User: The target is the NendoU domain of replicase polyprotein 1ab from avian infectious bronchitis virus.

Target sequence: EPRSDIERDFLAMSEESFVERYGKDLGLQHILYGEVDKPQLGGLHTVIGMYRLLRANKLNAKSVTNSDSDVMQNYFVLSDNGSYKQVCTVVDLLLDDFLELLRNILKEYGTNKSKVVTVSIDYHSINFMTWFEDGSIKTCYP

Starting minibinder: MSADDDEDRRILRRLKRALEEGARSTDILVLYMRVANSSNPKIREEAKKVLDRYIDRYYPGLR

This is the structural model for those sequences.
Amino acid sequence: EPRSDIERDFLAMSEESFVERYGKDLGLQHILYGEVDKPQLGGLHTVIGMYRLLRANKLNAKSVTNSDSDVMQNYFVLSDNGSYKQVCTVVDLLLDDFLELLRNILKEYGTNKSKVVTVSIDYHSINFMTWFEDGSIKTCYP
Amino acid sequence: MSADDDEDRRILRRLKRALEEGARSTDILVLYMRVANSSNPKIREEAKKVLDRYIDRYYPGLR
């Protein structure tokens, strides 16, 4: 059973097509697909993005950490070239909801250098650190 | 039999059960991540099969 049309599109479409369709200015390459070829792994702040790389054998699991939050989960991962990263995701946040959040953040704060945006998700307040570059989102993570 | 293998097999059983029960994507990922780097290659292989079956179940056009 598909969980959403946008999550289905993310897994079925090429990176270029998905980013073009859903927003070139939202940092999707970095946030969803990740910077996996760099000495330091960058981005990769969604569960579905992690599934994509694990399916392709491009990401090696190392561990998970216990979270102090019911809505955030931290993972330690290693890319194919040995880059190491702790990534943080919001538990069970649908990609649809995350994209809408990114669009709203860009609309309201797109001229900032950075902004901590507080969002209520399932009755928890989550602080998203957002960085901007040239009027576009560079990254956004909990 | 090592204590690490016993724990890894327990986690693998939980992962298989979670798939059968239709657990949430984060729950599947967490269980997979706990067992994916097992020192036992058969456990790693079985865990990857469960991950792939989860993806195939929800996104059959992904292949």

Advisor: Every structure and binding outcome here is computed rather than measured.

User: Do the binder substitutions S25→A and V30→A together favour binding or disfavour it?

Advisor: They are predicted to disfavour it strongly. In the parent, both sit in helix 2, where the backbone of S25 hydrogen-bonds to target Y51 and V30 rests against target Q73. The variant cannot be placed reliably on the target, and neither substitution can be blamed alone.

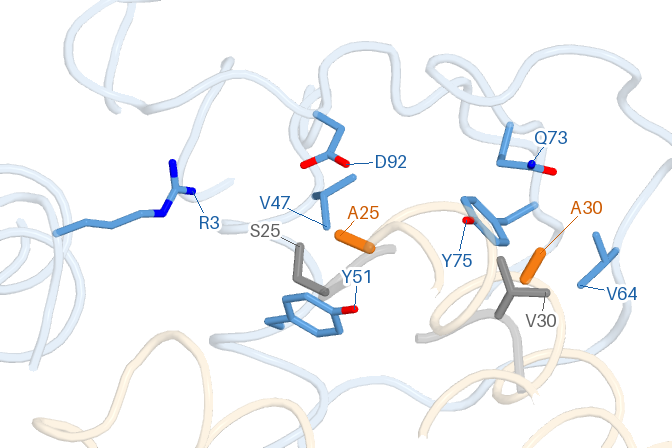
S25→A and V30→A with target residues including Y51 and Q73; old side chains are gray, new ones orange and the target's blue. These views use one predicted model apiece and draw its polar contacts as dashes; the discussion ignores those that don't recur across predictions.

User: Is the N37→T variant worth pursuing?

Advisor: No, it is predicted to bind worse. Threonine in this loop sits more snugly against target A61 and K62, but binder L29 loses its backbone hydrogen bond to target Y51, and binder R34 leaves target V64. The local gain may come at the expense of helix 2's fit.

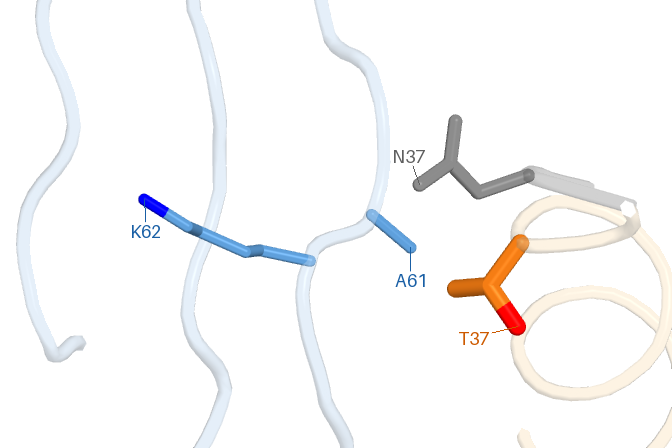
N37→T beside target A61 and K62.

User: How do D52→N and R57→P affect the favourability of binding?

Advisor: It falls sharply in the prediction. In the parent's helix 3, D52 forms a salt bridge with target R55, and R57 shares a backbone hydrogen bond with target E1. The variant has no dependable bound arrangement. The lost charge or proline's distortion of the helix could be responsible.

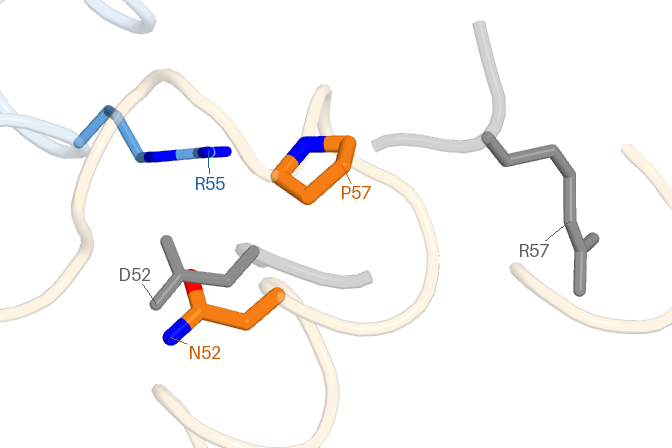
D52→N and R57→P near target R55, with the variant laid onto the parent's pose.

User: With T26→S and Y58→R, is binding stronger or weaker?

Advisor: Much stronger, as modelled, and this variant becomes the parent. In helix 2, T26 touched target V91 and hydrogen-bonded to the backbone of target D92. Serine lies against target M72 and D92, bonding to D92 through both backbone and side chain.

In helix 3, Y58 only grazed the target's N-terminus. Arginine hydrogen-bonds to target E1's backbone, forms a salt bridge with E7 and lies along R3 despite their like charges. Both substitutions add polar contacts, so either or both could explain the gain.

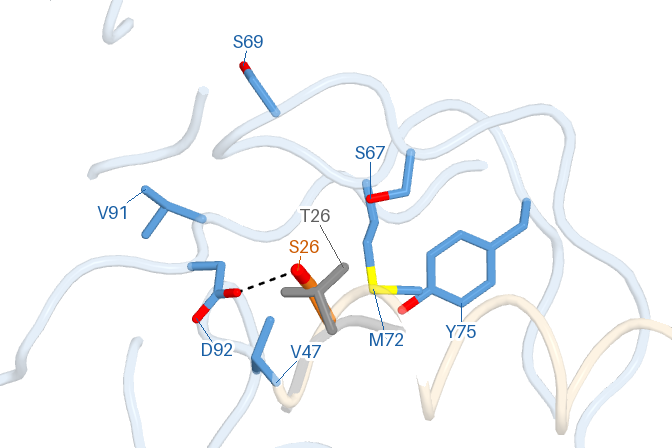
T26→S with target residues including M72, V91 and D92.

User: Does I28→A weaken or strengthen the binder's grip?

Advisor: Neither; the predicted grip is essentially unchanged, so the parent stays. Either side chain at this helix 2 position only skims target Y51, which suggests it contributes little. Elsewhere, binder S26 loses a hydrogen bond to target D92, while binder D52 gains one to target R55.

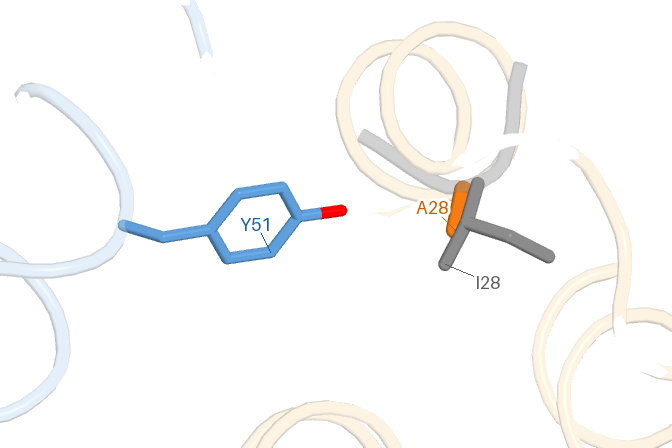
I28→A beside target Y51.

User: Is R24→Y with I28→Y an upgrade?

Advisor: No, a large predicted downgrade, with no trustworthy placement on the target. The parent's loop residue R24 forms a salt bridge with target D70, which tyrosine cannot replace. A ring at position 28 might also crowd target Y51, but the two effects cannot be separated.

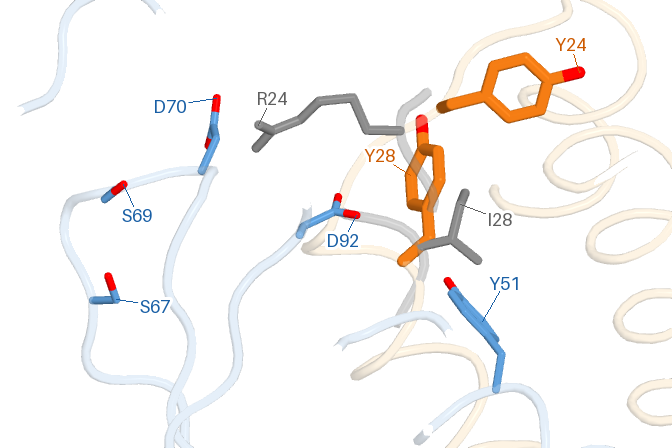
R24→Y and I28→Y with target residues including Y51, D70 and D92.

User: Do R58→N and R63→K favour binding or disfavour it?

Advisor: They disfavour it in the prediction. Asparagine hardly reaches target E1 and P2, giving up arginine's bonds to E1 and E7. At the binder's tail, R63 made little contact, while lysine brings a positive charge close to target R55. Both changes plausibly hurt.

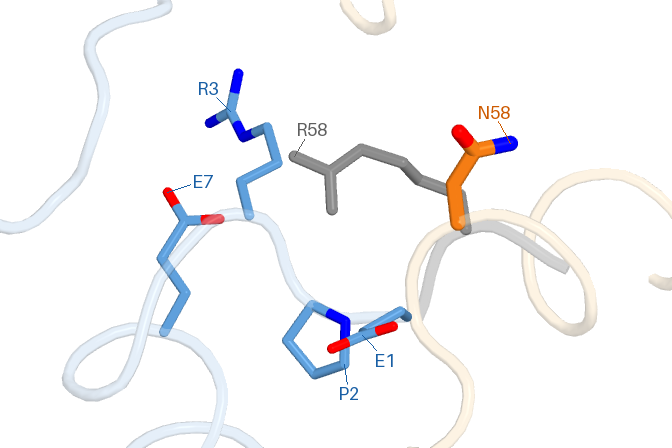
R58→N with target E1, P2, R3 and E7.

User: Is P60→N worth pursuing?

Advisor: No, it is expected to bind far worse. Proline, in the loop after helix 3, nestles against target E1 and P2, whereas asparagine makes only glancing contacts. Binder R57 also loses its bond to target E1, and binder D52 its salt bridge with target R55. Proline's rigidity may hold this whole end in place.

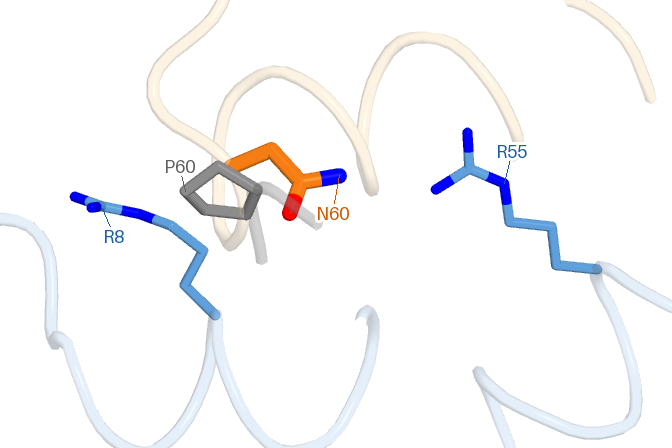
P60→N with target R8 and R55, with the parent laid onto the new pose.

User: What happens to the favourability of binding with S25→L and L29→W?

Advisor: It is computed to drop steeply, leaving no convincing complex. Both parent residues touch target Y51 and hydrogen-bond to it through their backbones, and L29 also fits against target M50 and M72. This face of helix 2 probably lacks room for one or both larger side chains.

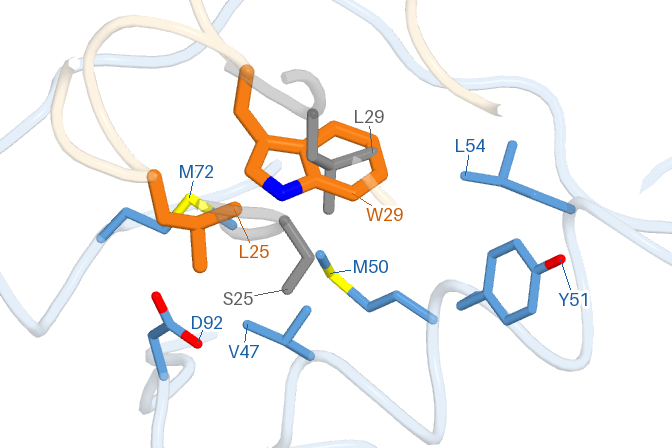
S25→L and L29→W with target residues including M50, Y51 and M72.

User: Stronger or weaker with R57→E?

Advisor: Neither; predicted binding is about equal, and the parent keeps R57. The hydrogen bond to target E1 runs between backbones and survives, which probably explains why reversing the charge is tolerated.

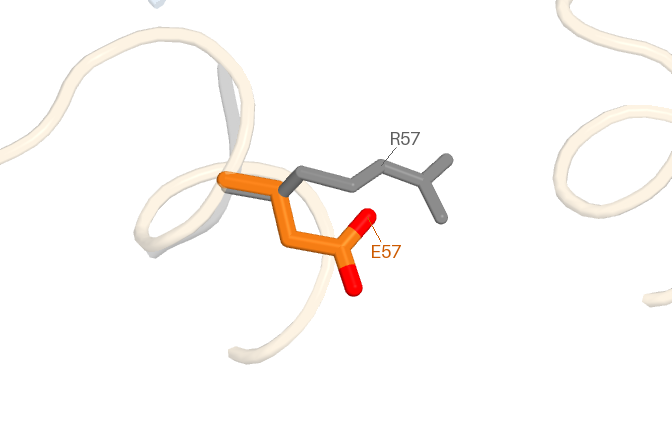
R57→E, with no target residue close enough to draw.

User: Do L51→Y and L62→W tighten or loosen the grip?

Advisor: They loosen it greatly in the prediction, and the binder's placement becomes uncertain. In the parent, L51 in helix 3 meets target Y51 and L54, while L62 in the tail tucks against target L11, Y51 and R52. Aromatic rings may be too bulky at either site.

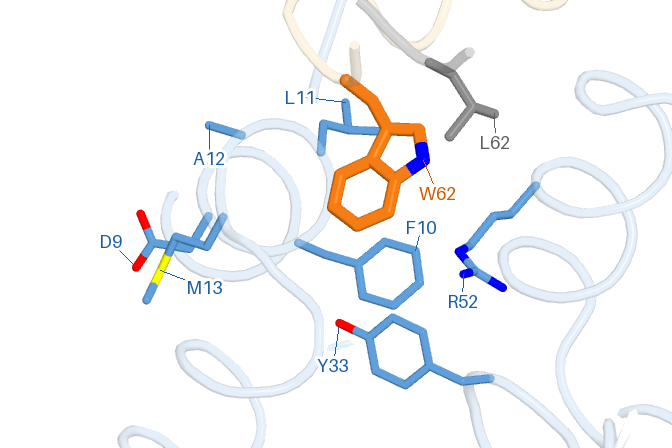
L62→W with target residues including L11 and R52, with the variant laid onto the parent's pose.

User: Is M33→V an upgrade?

Advisor: Yes, a predicted upgrade, and it is carried into the new parent. This helix 2 position keeps its contacts with target A61 and Y75 and exchanges V64 for K62. Compact, branched valine may suit that strand surface better than flexible methionine. Binder R24 also gains a salt bridge with target D122, so part of the benefit could be indirect.

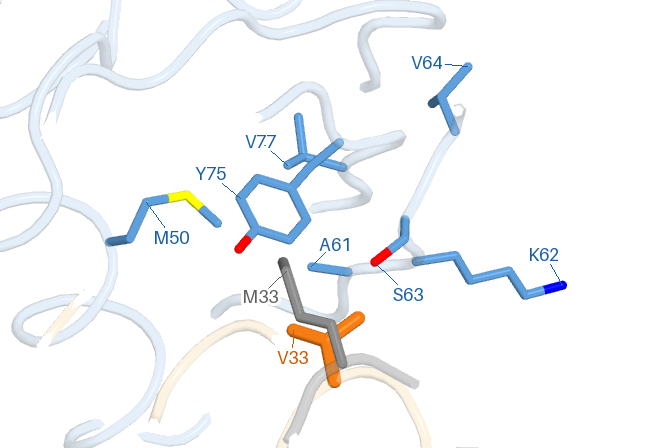
M33→V with target residues including A61, K62, V64 and Y75.

User: Does Y54→I favour binding or disfavour it?

Advisor: It heavily disfavours it, as modelled. The binder's tyrosine in helix 3 leans on target Y51, while isoleucine makes no lasting contact. Binder R58 also loses a hydrogen bond to target E1. The aromatic ring's reach and broad surface seem to matter here.

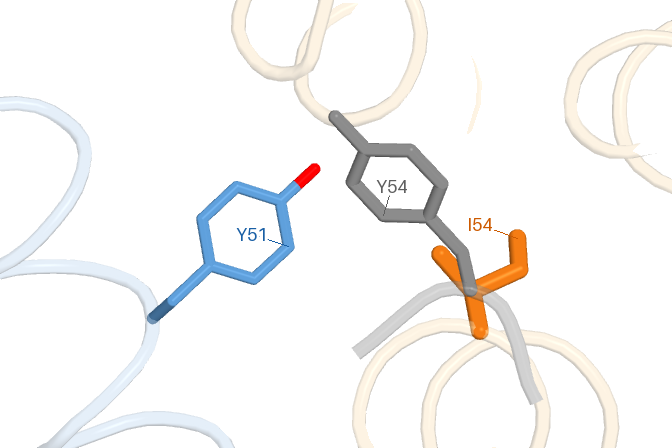
Y54→I beside target Y51.

User: Is the R58→K variant worth pursuing?

Advisor: No, its predicted binding is far worse. Lysine keeps the charge but only brushes target E1 and P2, losing the E1 hydrogen bonds and the E7 salt bridge. Helix 2 also loses hydrogen bonds to target D92 and Y51. Together with the sparse contacts of tyrosine and asparagine here, this suggests that the site needs arginine's flat guanidinium group, which donates hydrogen bonds in several directions.

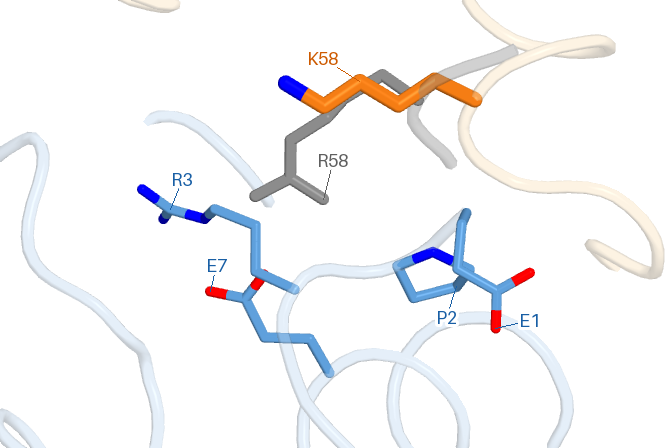
R58→K with target E1, P2, R3 and E7.

User: How does L51→G affect the favourability of binding?

Advisor: It goes down a long way in the prediction. The binder's leucine presses against target Y51, and glycine has no side chain to maintain that contact. It may also loosen helix 3. Since the variant containing tyrosine here also fared badly, a medium-sized hydrophobic residue seems the best fit.

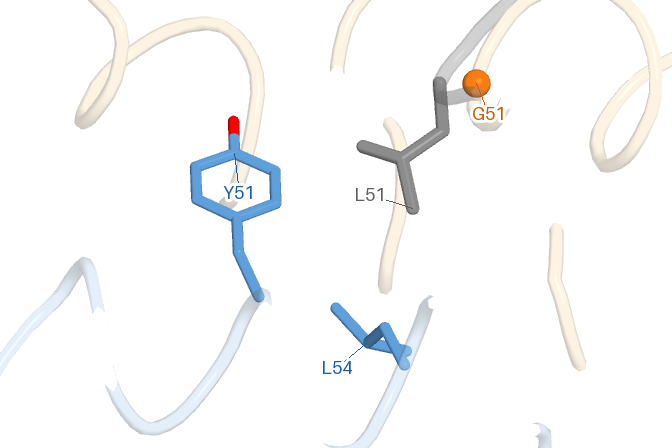
Binder L51→G beside target Y51 and L54.

User: Is binding stronger or weaker with D56→G and L62→I?

Advisor: Much weaker, by prediction. Glycine removes a salt bridge from helix 3 to target R55, and binder D52 loses its own as well. Isoleucine keeps contact with target L11, but lacks leucine's contacts with target Y51 and R52 and its backbone bond to R55. Releasing R55 is a likely cost, and both substitutions could contribute.

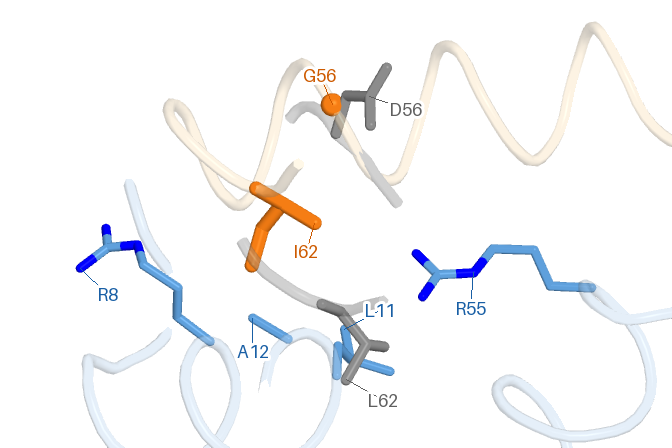
D56→G and L62→I with target residues including L11 and R55, with the parent laid onto the new pose.

User: Do D56→L and R63→S weaken or strengthen the grip?

Advisor: They are predicted to weaken it greatly. Leucine cannot form the salt bridge with target R55, and serine loses what little contact R63 had. The binder shifts, and its L29 leaves target M50. Both variants lacking D56 fare badly, which points to that charge, though neither isolates it.

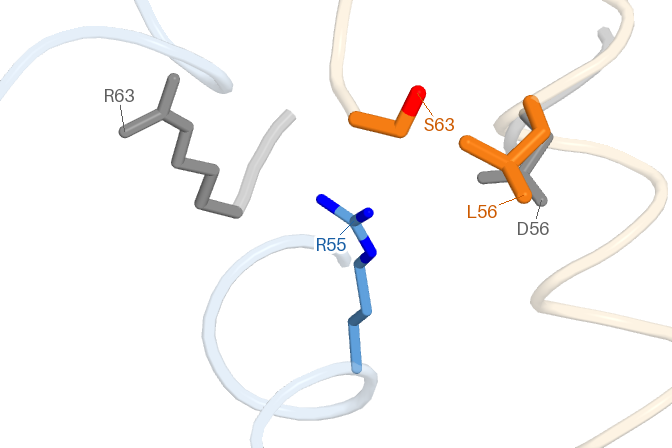
D56→L and R63→S near target R55, with the parent laid onto the new pose.

User: Is S25→I with Y59→N an upgrade?

Advisor: No, a major predicted downgrade, without a reliable binding position. In the parent, loop residue Y59 spans target E7, L11, I48 and Y51, a patch that small, polar asparagine is unlikely to cover. Isoleucine might also obstruct the close approach of binder position 25 to target Y51.

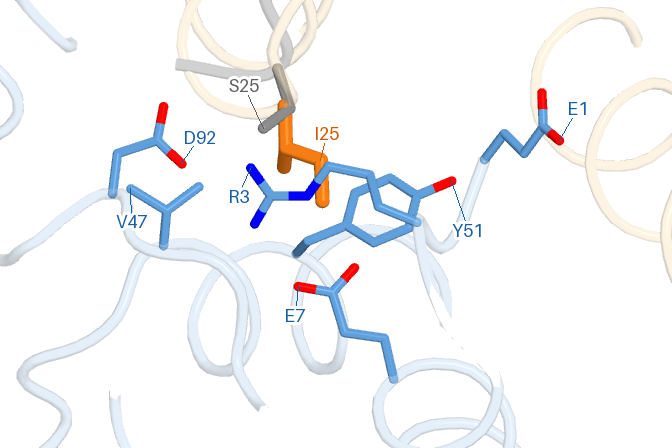
S25→I with target residues including V47, Y51 and D92.

User: Which design comes out best overall?

Advisor: The one carrying T26→S, M33→V and Y58→R. It is predicted to bind far better than the start, with a confidently modelled interface.

Its sequence: MSADDDEDRRILRRLKRALEEGARSSDILVLYVRVANSSNPKIREEAKKVLDRYIDRRYPGLR

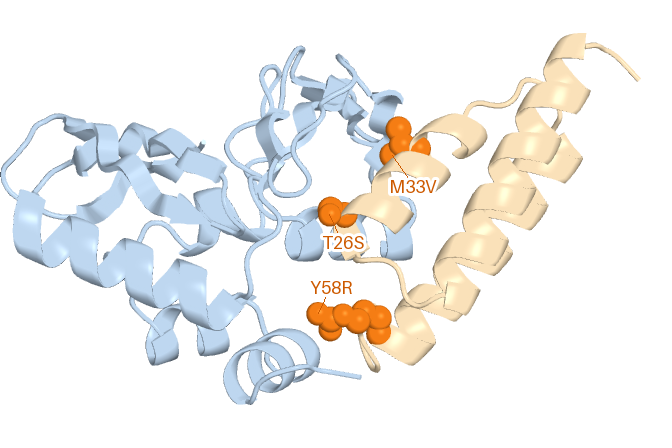
The final complex, with the target pale blue, the binder pale orange and the side chains that differ from the start as orange spheres.

User: What does this target want from a binder?

Advisor: The predictions favour a close hydrophobic fit around target Y51, supplied by binder L29, L51, Y54, I55, Y59 and L62. Single substitutions support leucine at 51 and tyrosine at 54 most directly. Beside this patch, compact valine at binder position 33 suits target A61, K62 and Y75.

Around that core, they favour specific polar partners: arginine at binder position 58 for target E1 and E7, acidic residues at 52 and 56 for target R55, serine at 26 for target D92, and arginine at 24 for target D70 or D122. Of these, only position 58 is tested alone. Proline at binder position 60 appears to steady the contact with the target's N-terminus, while 28 tolerates alanine and 57 glutamate.

The predictions argue against lysine in place of binder R58, threonine at 37, and trimming the side chains at 51 or 54. With less certainty, because those substitutions come in pairs, they also discourage removing the acids that face target R55, replacing binder S25, and adding bulk at 29, 51 or 62.